A loop arginine stands out from the site this antibody Fv is modelled against, on the ribonuclease P protein component of Flavobacteriia. Every statement about binding here, like every structure, comes from computation rather than experiment.

Target: MRFTLGKETKLKSKKSIELLFTEGSSIRKGPIRCVYNLINMDQPHKIGVSVSKRFFKKAPDRNRIKRLLREAYRLNQHDLITPEGKSIEMMFLFQSPKMPEFETVQQLIKKLIIELNKQHQQLED

Starting design: VH: EVQLQQSGAELVKPGASVKLSCKASGYTFTESAIHWVKQRPGRGLEWIGRIAVYLSIIKYNEKFKSKATLTVDKPSSTAYMQLSSLTSEDSAVYYCARELIEDAGEIDYWGQGTTLTVSS VL: QAVVTQESALTTSPGETVTLTCRSSTGAKVLLPNLNWVQEKPDHLFTGLIGGASNRFPGVPARFSGSLIGNKAALTITGAQTEDEAIYFCALITTSQVVFGGGTKLTVL

In silico complex, binder last:
């Protein structure tokens, strides 16, 4: 089983990001928000990560939190369930002034994936 | 430092149109949405609409969608609101306010307001 | 159609702790985590104070704090100062709309 995040899995265009935040759905667990949209196309899921410049002014601090978010998703990505023939575009946002520990980030990402799966099952039902 | 500098006070006649401006500085304009808000004495704050800058995606308060037109000019980092068919009910102070797209749901900086007086 | 309700006016004294509240008439507690607090001082000076119900924006004095209590959002000023005399609005912000409360006039005597 692969735990890699290649280029094709990165959400990076300004167009896609703005459209995601304008049209997408949102869920939150503690300081982590996930904004997501289901895409009617069978393609790799796309993920982005973001850390508020308002709370973390130093780039090294933001990059550390972004790495924690990516790593937590990478290790748990295979628990994400999406409807057949669809993919998901999503952005994980860290929105708190407190520097997090990895264990906390991973538990919140796991909870967000569980909530995403519930949302997708409700749509199929 | 983040600033939203709004255009100066306007005195206009009923039936005319006016275009108010909001110039952003101190951050990357295309990473934001700009909200427009109306304030009349005793009437509190009314949200007019939001324009997400990069794609110019607009959401209007239904009350204002035939009154207001939101646009942006990316090269000048300026948001605009045009108000049409002016009446005395449009006399108010109008604000622009910033929402960073990736800090969605948080409006942090406000412009100083533009006073519009519609008088015959 | 969400309606947001605030106290119309409150009076406090320098050094006292005062709490302003904001309640959605729809009881939509899912919206409260996206609540903002905004301060209006004389001559139309608007300053964002708090986003995400409890996150103080940079540069906002530490005496301002936000919290959620049941189906209400609260803005607490611990050790109020005379310059805190202002109108305080709460705002529910979603992807499709923003709903402002009526504002609370805080008098500091």
């Amino acid at each position: 089983m692969r735990f890699t995040l290649g280029k094709e899995t990165k959400l990076k265009s300004k167009k896609s990001i703005e459209l995601l935040f304008t049209e997408g759905s949102s869920i939150r667990k503690g300081p982590i928000r996930c904004v997501y949209n289901l895409i009617n196309m069978d393609q790799p899921h796309k993920i982005g990560v973001s850390v508020s410049k308002r709370f973390f002014k130093k780039a090294p601090d933001r990059n550390r939190i972004k790495r924690l978010l990516r790593e937590a998703y990478r290790l748990n990505q295979h628990d994400l369930i999406t409807p057949e023939g669809k993919s998901i575009e999503m952005m994980f946002l860290f929105q708190s002034p407190k520097m997090p520990e990895f264990e906390t980030v991973q538990q919140l990402i796991k909870k967000l994936i569980i909530e995403l799966n519930k949302q997708h099952q409700q749509l199929e039902d | 430092e983040v600033q939203l500098q709004q255009s100066g006070a306007e005195l206009v006649k009923p039936g005319a149109s006016v275009k108010l401006s909001c110039k952003a500085s101190g951050y990357t304009f295309t990473e934001s949405a700009i909200h427009w808000v109306k304030q009349r004495p005793g009437r509190g704050l009314e949200w007019i609409g939001r324009i997400a800058v990069y794609l110019s995606i607009i959401k209007y308060n239904e009350k204002f969608k035939s009154k207001a037109t939101l646009t942006v000019d990316k090269p000048s980092s300026t948001a605009y609101m045009q108000l049409s068919s002016l009446t005395s009910e449009d006399s108010a102070v109008y604000y622009c306010a910033r929402e960073l797209i990736e800090d969605a749901g948080e409006i942090d900086y406000w412009g100083q307001g533009t006073t519009l007086t519609v008088s015959s | 159609q969400a309606v947001v309700t605030q106290e119309s006016a409150l009076t406090t004294s320098p050094g006292e702790t005062v709490t302003l509240t904001c309640r959605s008439s729809t009881g939509a507690k899912v919206l409260l985590p996206n609540l903002n607090w905004v301060q209006e001082k004389p001559d139309h000076l608007f300053t964002g104070l708090i986003g995400g119900a409890s996150n103080r924006f940079p540069g906002v004095p530490a005496r301002f704090s936000g919290s959620l209590i049941g189906n209400k959002a609260a803005l607490t000023i611990t050790g109020a100062q005379t310059e805190d005399e202002a109108i305080y609005f709460c705002a529910l912000i979603t992807t499709s709309q923003v709903v402002f409360g009526g504002g609370t006039k805080l008098t500091v005597l």

Heavy and light chain residues carry the prefixes H: and L:, and target residues have none. Numbering runs sequentially along each chain, not by an antibody scheme. Each variant is made from the parent, the best design so far.

The arginine is R54, and it begins in salt bridges with H:D103, H:E106 and H:D108 of CDR-H3. CDR-H2 lies along the target helix that carries K14, K15, E18 and T22, while CDR-L1 reaches the strand residue R33.

The first variant is H:S56G/H:K59L/H:D103L. In CDR-H2, H:S56 grazes E18 and H:K59 grazes T22, while H:D103 hydrogen-bonds to S52, pairs with R54 and packs against both. The mutations likely make the Fv a looser binder than the parent. No reliable pose emerges. Leucine cannot supply the aspartate's polar bonds, a plausible cost, but the other changes may share the blame.

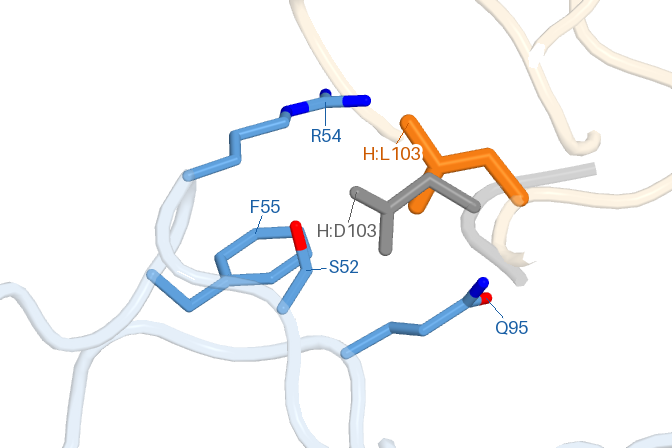
H:D103L beside S52, R54, F55 and Q95, with the old side chain gray, the new one orange and target residues blue. Here and below, any dashes link polar atoms that lie close in one sampled model; the description keeps to bonds found in a majority of the models.

H:V53I enlarges a CDR-H2 residue that only brushes E18. It is predicted to preserve affinity, and the parent stays. The pose is uncertain, so the extra methyl group cannot be placed, but such a marginal position may have little to gain or lose.

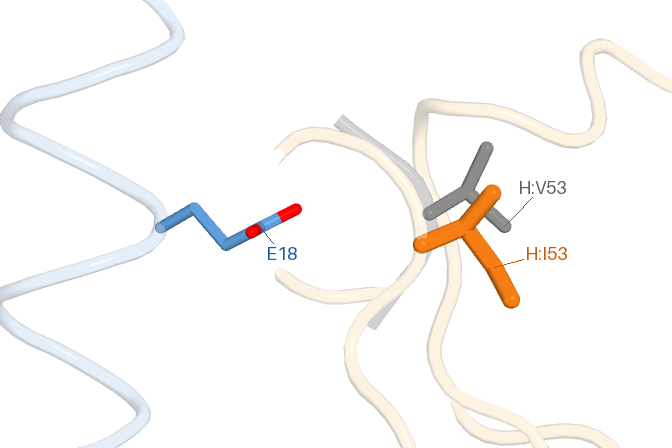
H:V53I near E18.

H:R50D reverses the charge of a CDR-H2 residue in faint contact with T22. Predicted binding is impaired, and there is no dependable pose to inspect. An aspartate may be unwelcome near the helix's E18 and E23, or the long arginine may support the neighbouring loops.

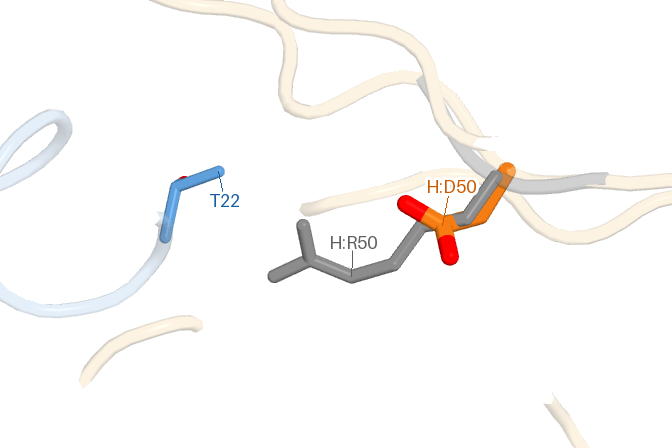
H:R50D near T22, with the variant laid onto the earlier design's pose.

L:K29D reverses a charge in CDR-L1, at a position with no stable target contact. Introducing it is expected to leave binding intact, and it is not kept. The aspartate finds no partner either, which probably explains the indifference, although H:E102 stops packing on S50.

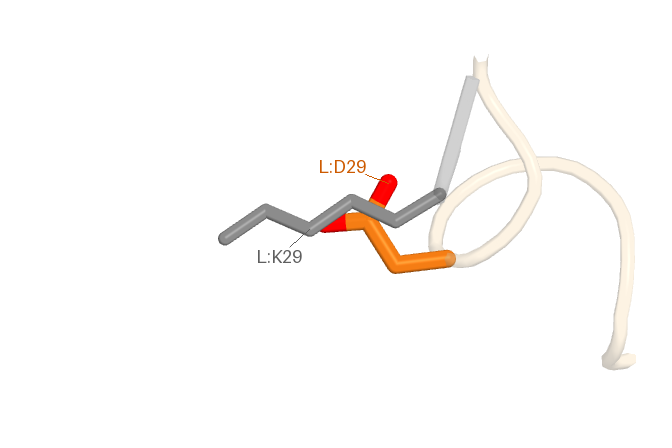
L:K29D, with no target residue close enough to draw.

H:D103Y, alone this time, puts an aromatic ring in place of the aspartate that bonds to S52 and R54. It likely makes the Fv a looser binder. The model settles on no convincing pose; tyrosine may be too large to keep the aspartate's bonding geometry.

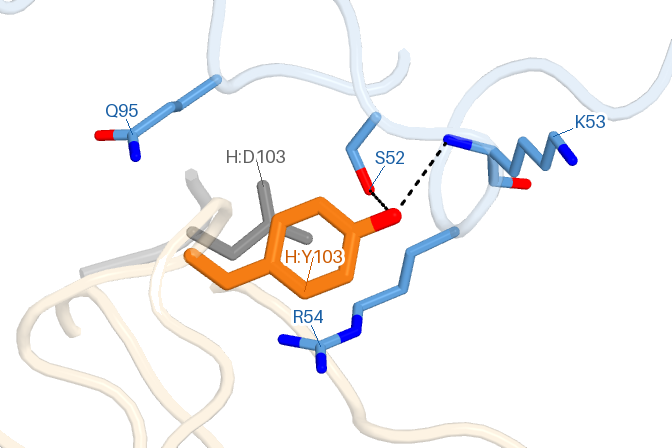
H:D103Y with S52, K53, R54 and Q95.

H:Y54S shrinks a CDR-H2 residue that packs on K14 and K15 and hydrogen-bonds to E18 through its backbone. It is predicted to reduce affinity. The pose is again unresolved, but serine is presumably too short to cover the greasy stems of those lysines.

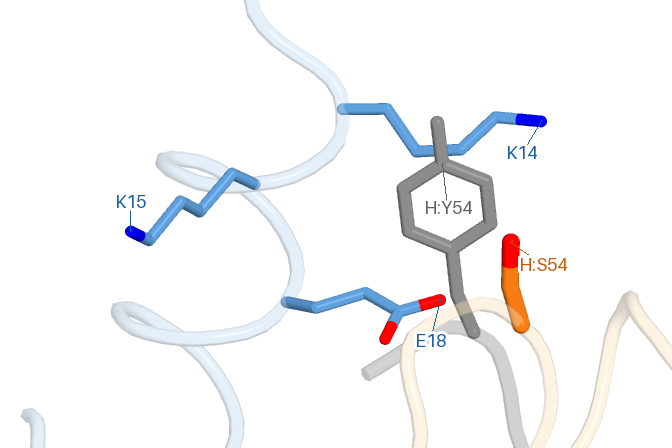
H:Y54S with K14, K15 and E18.

H:D103H offers another replacement for the partner of S52 and R54. Modelled binding is preserved, and the parent is unchanged. Histidine keeps the S52 hydrogen bond and packs on S52, R54 and F55, while the salt bridge and H:E102's contacts with S50 disappear. The added packing may offset those losses.

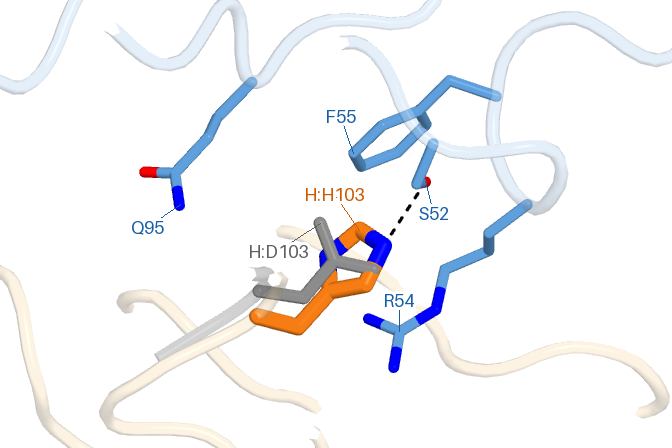
H:D103H with S52, R54, F55 and Q95.

L:L31D places an acid in CDR-L1, where the leucine has no lasting target contact. Introducing it is predicted to raise binding, and this variant becomes the parent. The aspartate makes no steady contact either, so the contacts do not explain the gain. Long-range attraction to the basic target is possible, though L:K29D brought no such benefit.

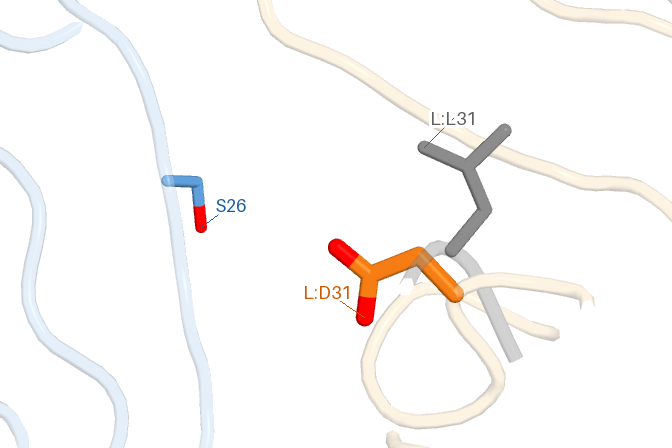
L:L31D near S26, with the old binder laid onto the new pose.

Next comes H:A52G/H:Y54L/L:Q97E. H:A52 packs on E18, H:Y54 lies against K14 and K15, and L:Q97 in CDR-L3 has no regular contact. Together they likely make the Fv a much looser binder. No trustworthy pose results. Glycine removes a packing methyl and may slacken CDR-H2, but this variant cannot separate the mutations.

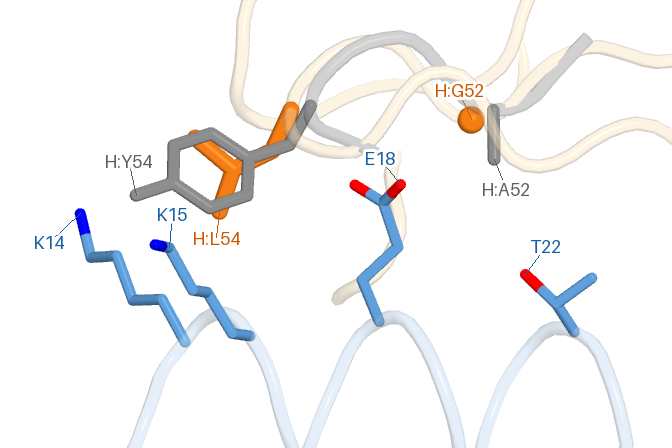
H:Y54L and H:A52G with K14, K15, E18 and T22.

L:N34D changes a CDR-L1 asparagine that hydrogen-bonds to R33. It is predicted to enhance affinity and is carried forward. The contact becomes a salt bridge, although H:I57 loses its packing on L19. Aspartate has nearly the shape of asparagine, so it probably adds charge attraction where the geometry already fits.

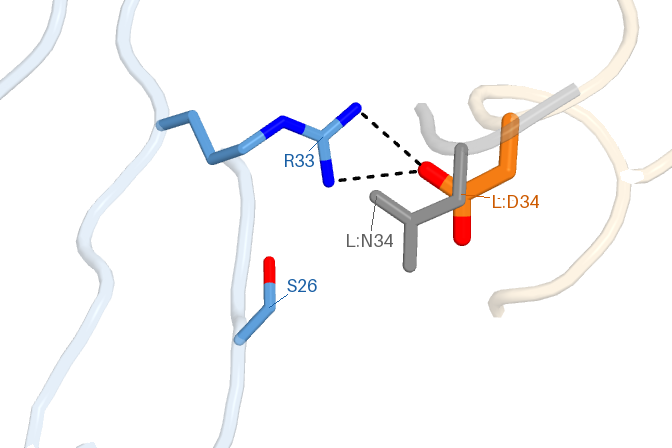
L:N34D with S26 and R33.

In H:E31D/H:G105Q/L:V30P, H:E31 of CDR-H1 skims K14, H:G105 of CDR-H3 skims R33, and L:V30 has no steady contact. Predicted binding is improved, and all three pass into the parent. H:D31 forms a salt bridge with K14, and H:Q105 hydrogen-bonds to S26 and R33 while packing on the arginine. L:P30 stays out of contact. Elsewhere, packing on L19 and T22 grows and packing on F21 thins. The new polar bonds are the likeliest cause, but no mutation is tested alone.

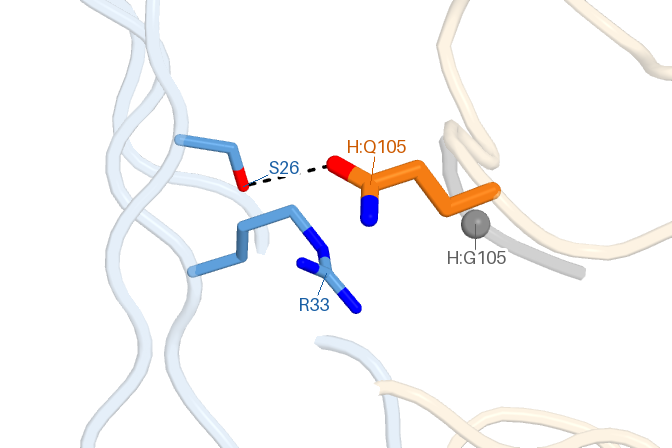
H:G105Q with S26 and R33.

H:V53T/H:Y54L alters the valine at the edge of E18 and the tyrosine resting on K14 and K15. Introducing the pair is expected to raise binding, and it becomes the parent. H:T53 still hardly meets E18, while H:L54 keeps the lysine packing and the backbone bond to E18. H:K59 leaves T22. These contacts do not account for the gain, but they suggest that leucine, unlike serine, is large enough here, and that the earlier triple containing H:Y54L suffered from its other mutations.

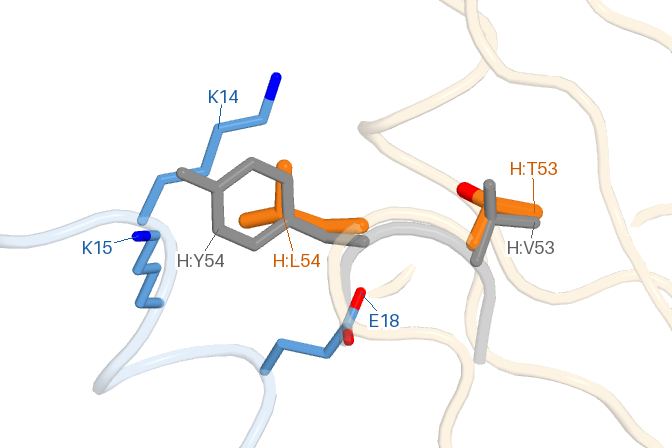
H:Y54L and H:V53T with K14, K15 and E18.

H:D103N/L:A28I neutralizes the aspartate bonded to S52 and R54 and enlarges a CDR-L1 residue with no stable contact. It likely makes the Fv a looser binder. H:N103 keeps the S52 bond and gains a backbone bond to Q95, but loses both the salt bridge and the packing on S52 and R54. H:E102 loses contacts with I17 and S50, while H:R50 and H:K59 gain bonds to T22 and E23. Asparagine may lack the packing that let histidine do without the charge, though L:I28, still out of contact, could also contribute.

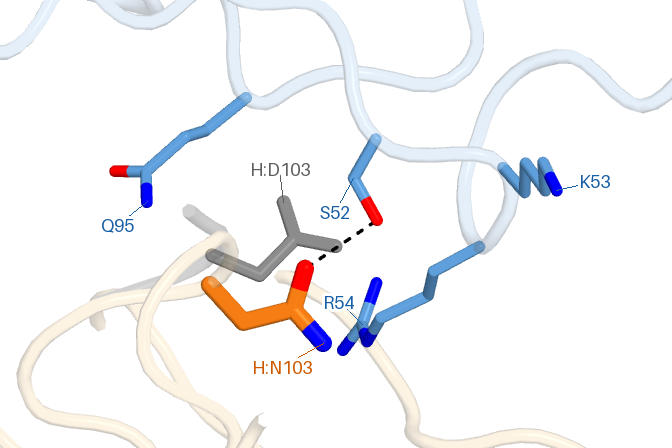
H:D103N with S52, K53, R54 and Q95.

L:A28I/L:L32V/L:S96K changes positions in CDR-L1 and CDR-L3 that have no persistent target contact. It is predicted to reduce affinity. The new residues make none either, and bonds actually appear elsewhere, including a salt bridge from L:D31 to the target's K29. The contacts leave the loss unexplained; altered loop shape or added positive charge could be responsible.

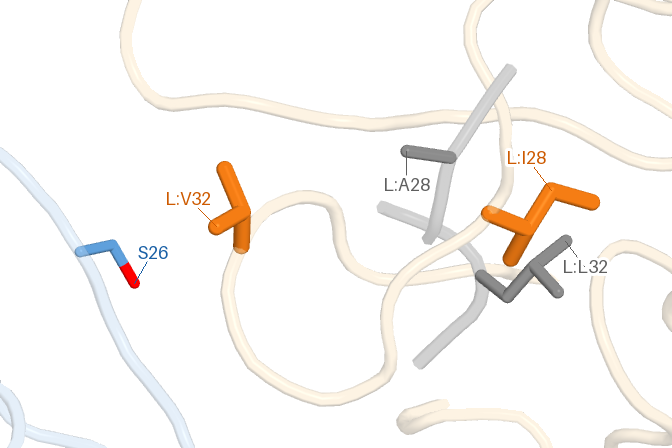
L:L32V and L:A28I near S26, with the old binder laid onto the new pose.

H:A33N enlarges a CDR-H1 alanine lying just within reach of F21. Computed binding is severely impaired. The asparagine only brushes T22. New bonds form to the backbones of T22 and G24, but packing is lost between H:E102 and I17, H:D108 and R54, and L:N55 and P97. Such scattered changes suggest that the larger, polar side chain shifts the whole Fv.

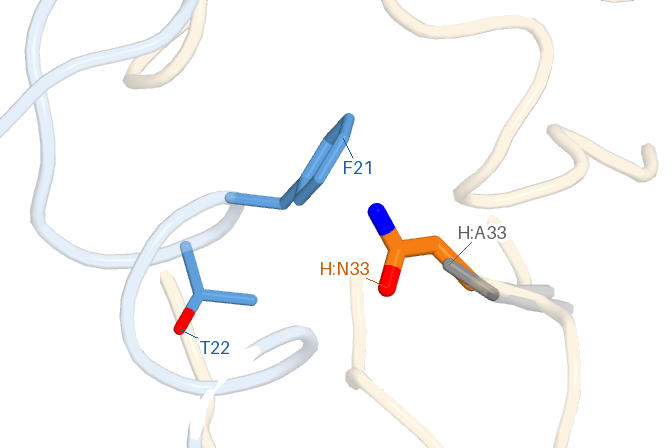
H:A33N with F21 and T22.

H:A52G/L:I93V trims the alanine packed on E18 and a CDR-L3 isoleucine with no steady contact. Introducing it is predicted to lower binding sharply. H:G52 scarcely reaches E18, L:V93 remains out of contact, and packing on I17 and P97 is lost elsewhere. Both variants containing H:A52G fall steeply, which points to the missing methyl without isolating it.

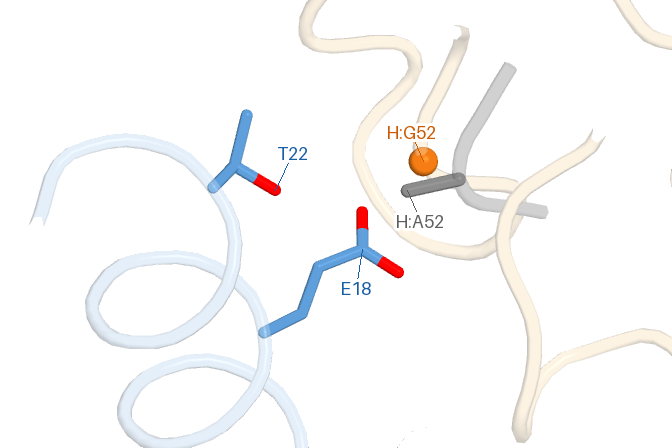
H:A52G with E18 and T22.

The best design is therefore the parent established by H:V53T/H:Y54L, which also carries H:E31D, H:G105Q, L:V30P, L:L31D and L:N34D. It is predicted to bind far better than the start, with a confidently modelled interface.

Final design: VH: EVQLQQSGAELVKPGASVKLSCKASGYTFTDSAIHWVKQRPGRGLEWIGRIATLLSIIKYNEKFKSKATLTVDKPSSTAYMQLSSLTSEDSAVYYCARELIEDAQEIDYWGQGTTLTVSS VL: QAVVTQESALTTSPGETVTLTCRSSTGAKPDLPDLNWVQEKPDHLFTGLIGGASNRFPGVPARFSGSLIGNKAALTITGAQTEDEAIYFCALITTSQVVFGGGTKLTVL

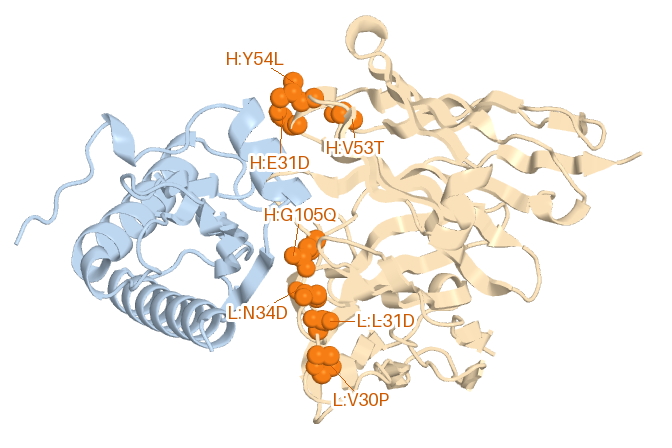
The whole final complex, with the target pale blue, the binder pale orange and side chains that differ from the start as orange spheres.

The predictions favor acids placed directly against this target's basic residues: H:D103, H:E106 and H:D108 around R54, L:D34 at R33, and H:D31 at K14. At H:103, histidine is the only tested substitute that holds level. The polar H:Q105 suits S26 and R33, although it and H:D31 are only tested together with L:V30P. L:D31 is favored without a clear contact to explain it.

Along the helix, the models favor close nonpolar packing: a sizeable side chain such as leucine at H:54 over K14 and K15, H:L55 and H:I57 on L19, and H:I101 and H:A104 on F21. They also favor keeping H:R50 and the small alanines at H:33 and H:52. They weigh against asparagine at H:33, aspartate at H:50, serine at H:54 and tyrosine at H:103, and less certainly against glycine at H:52 and leucine or asparagine at H:103.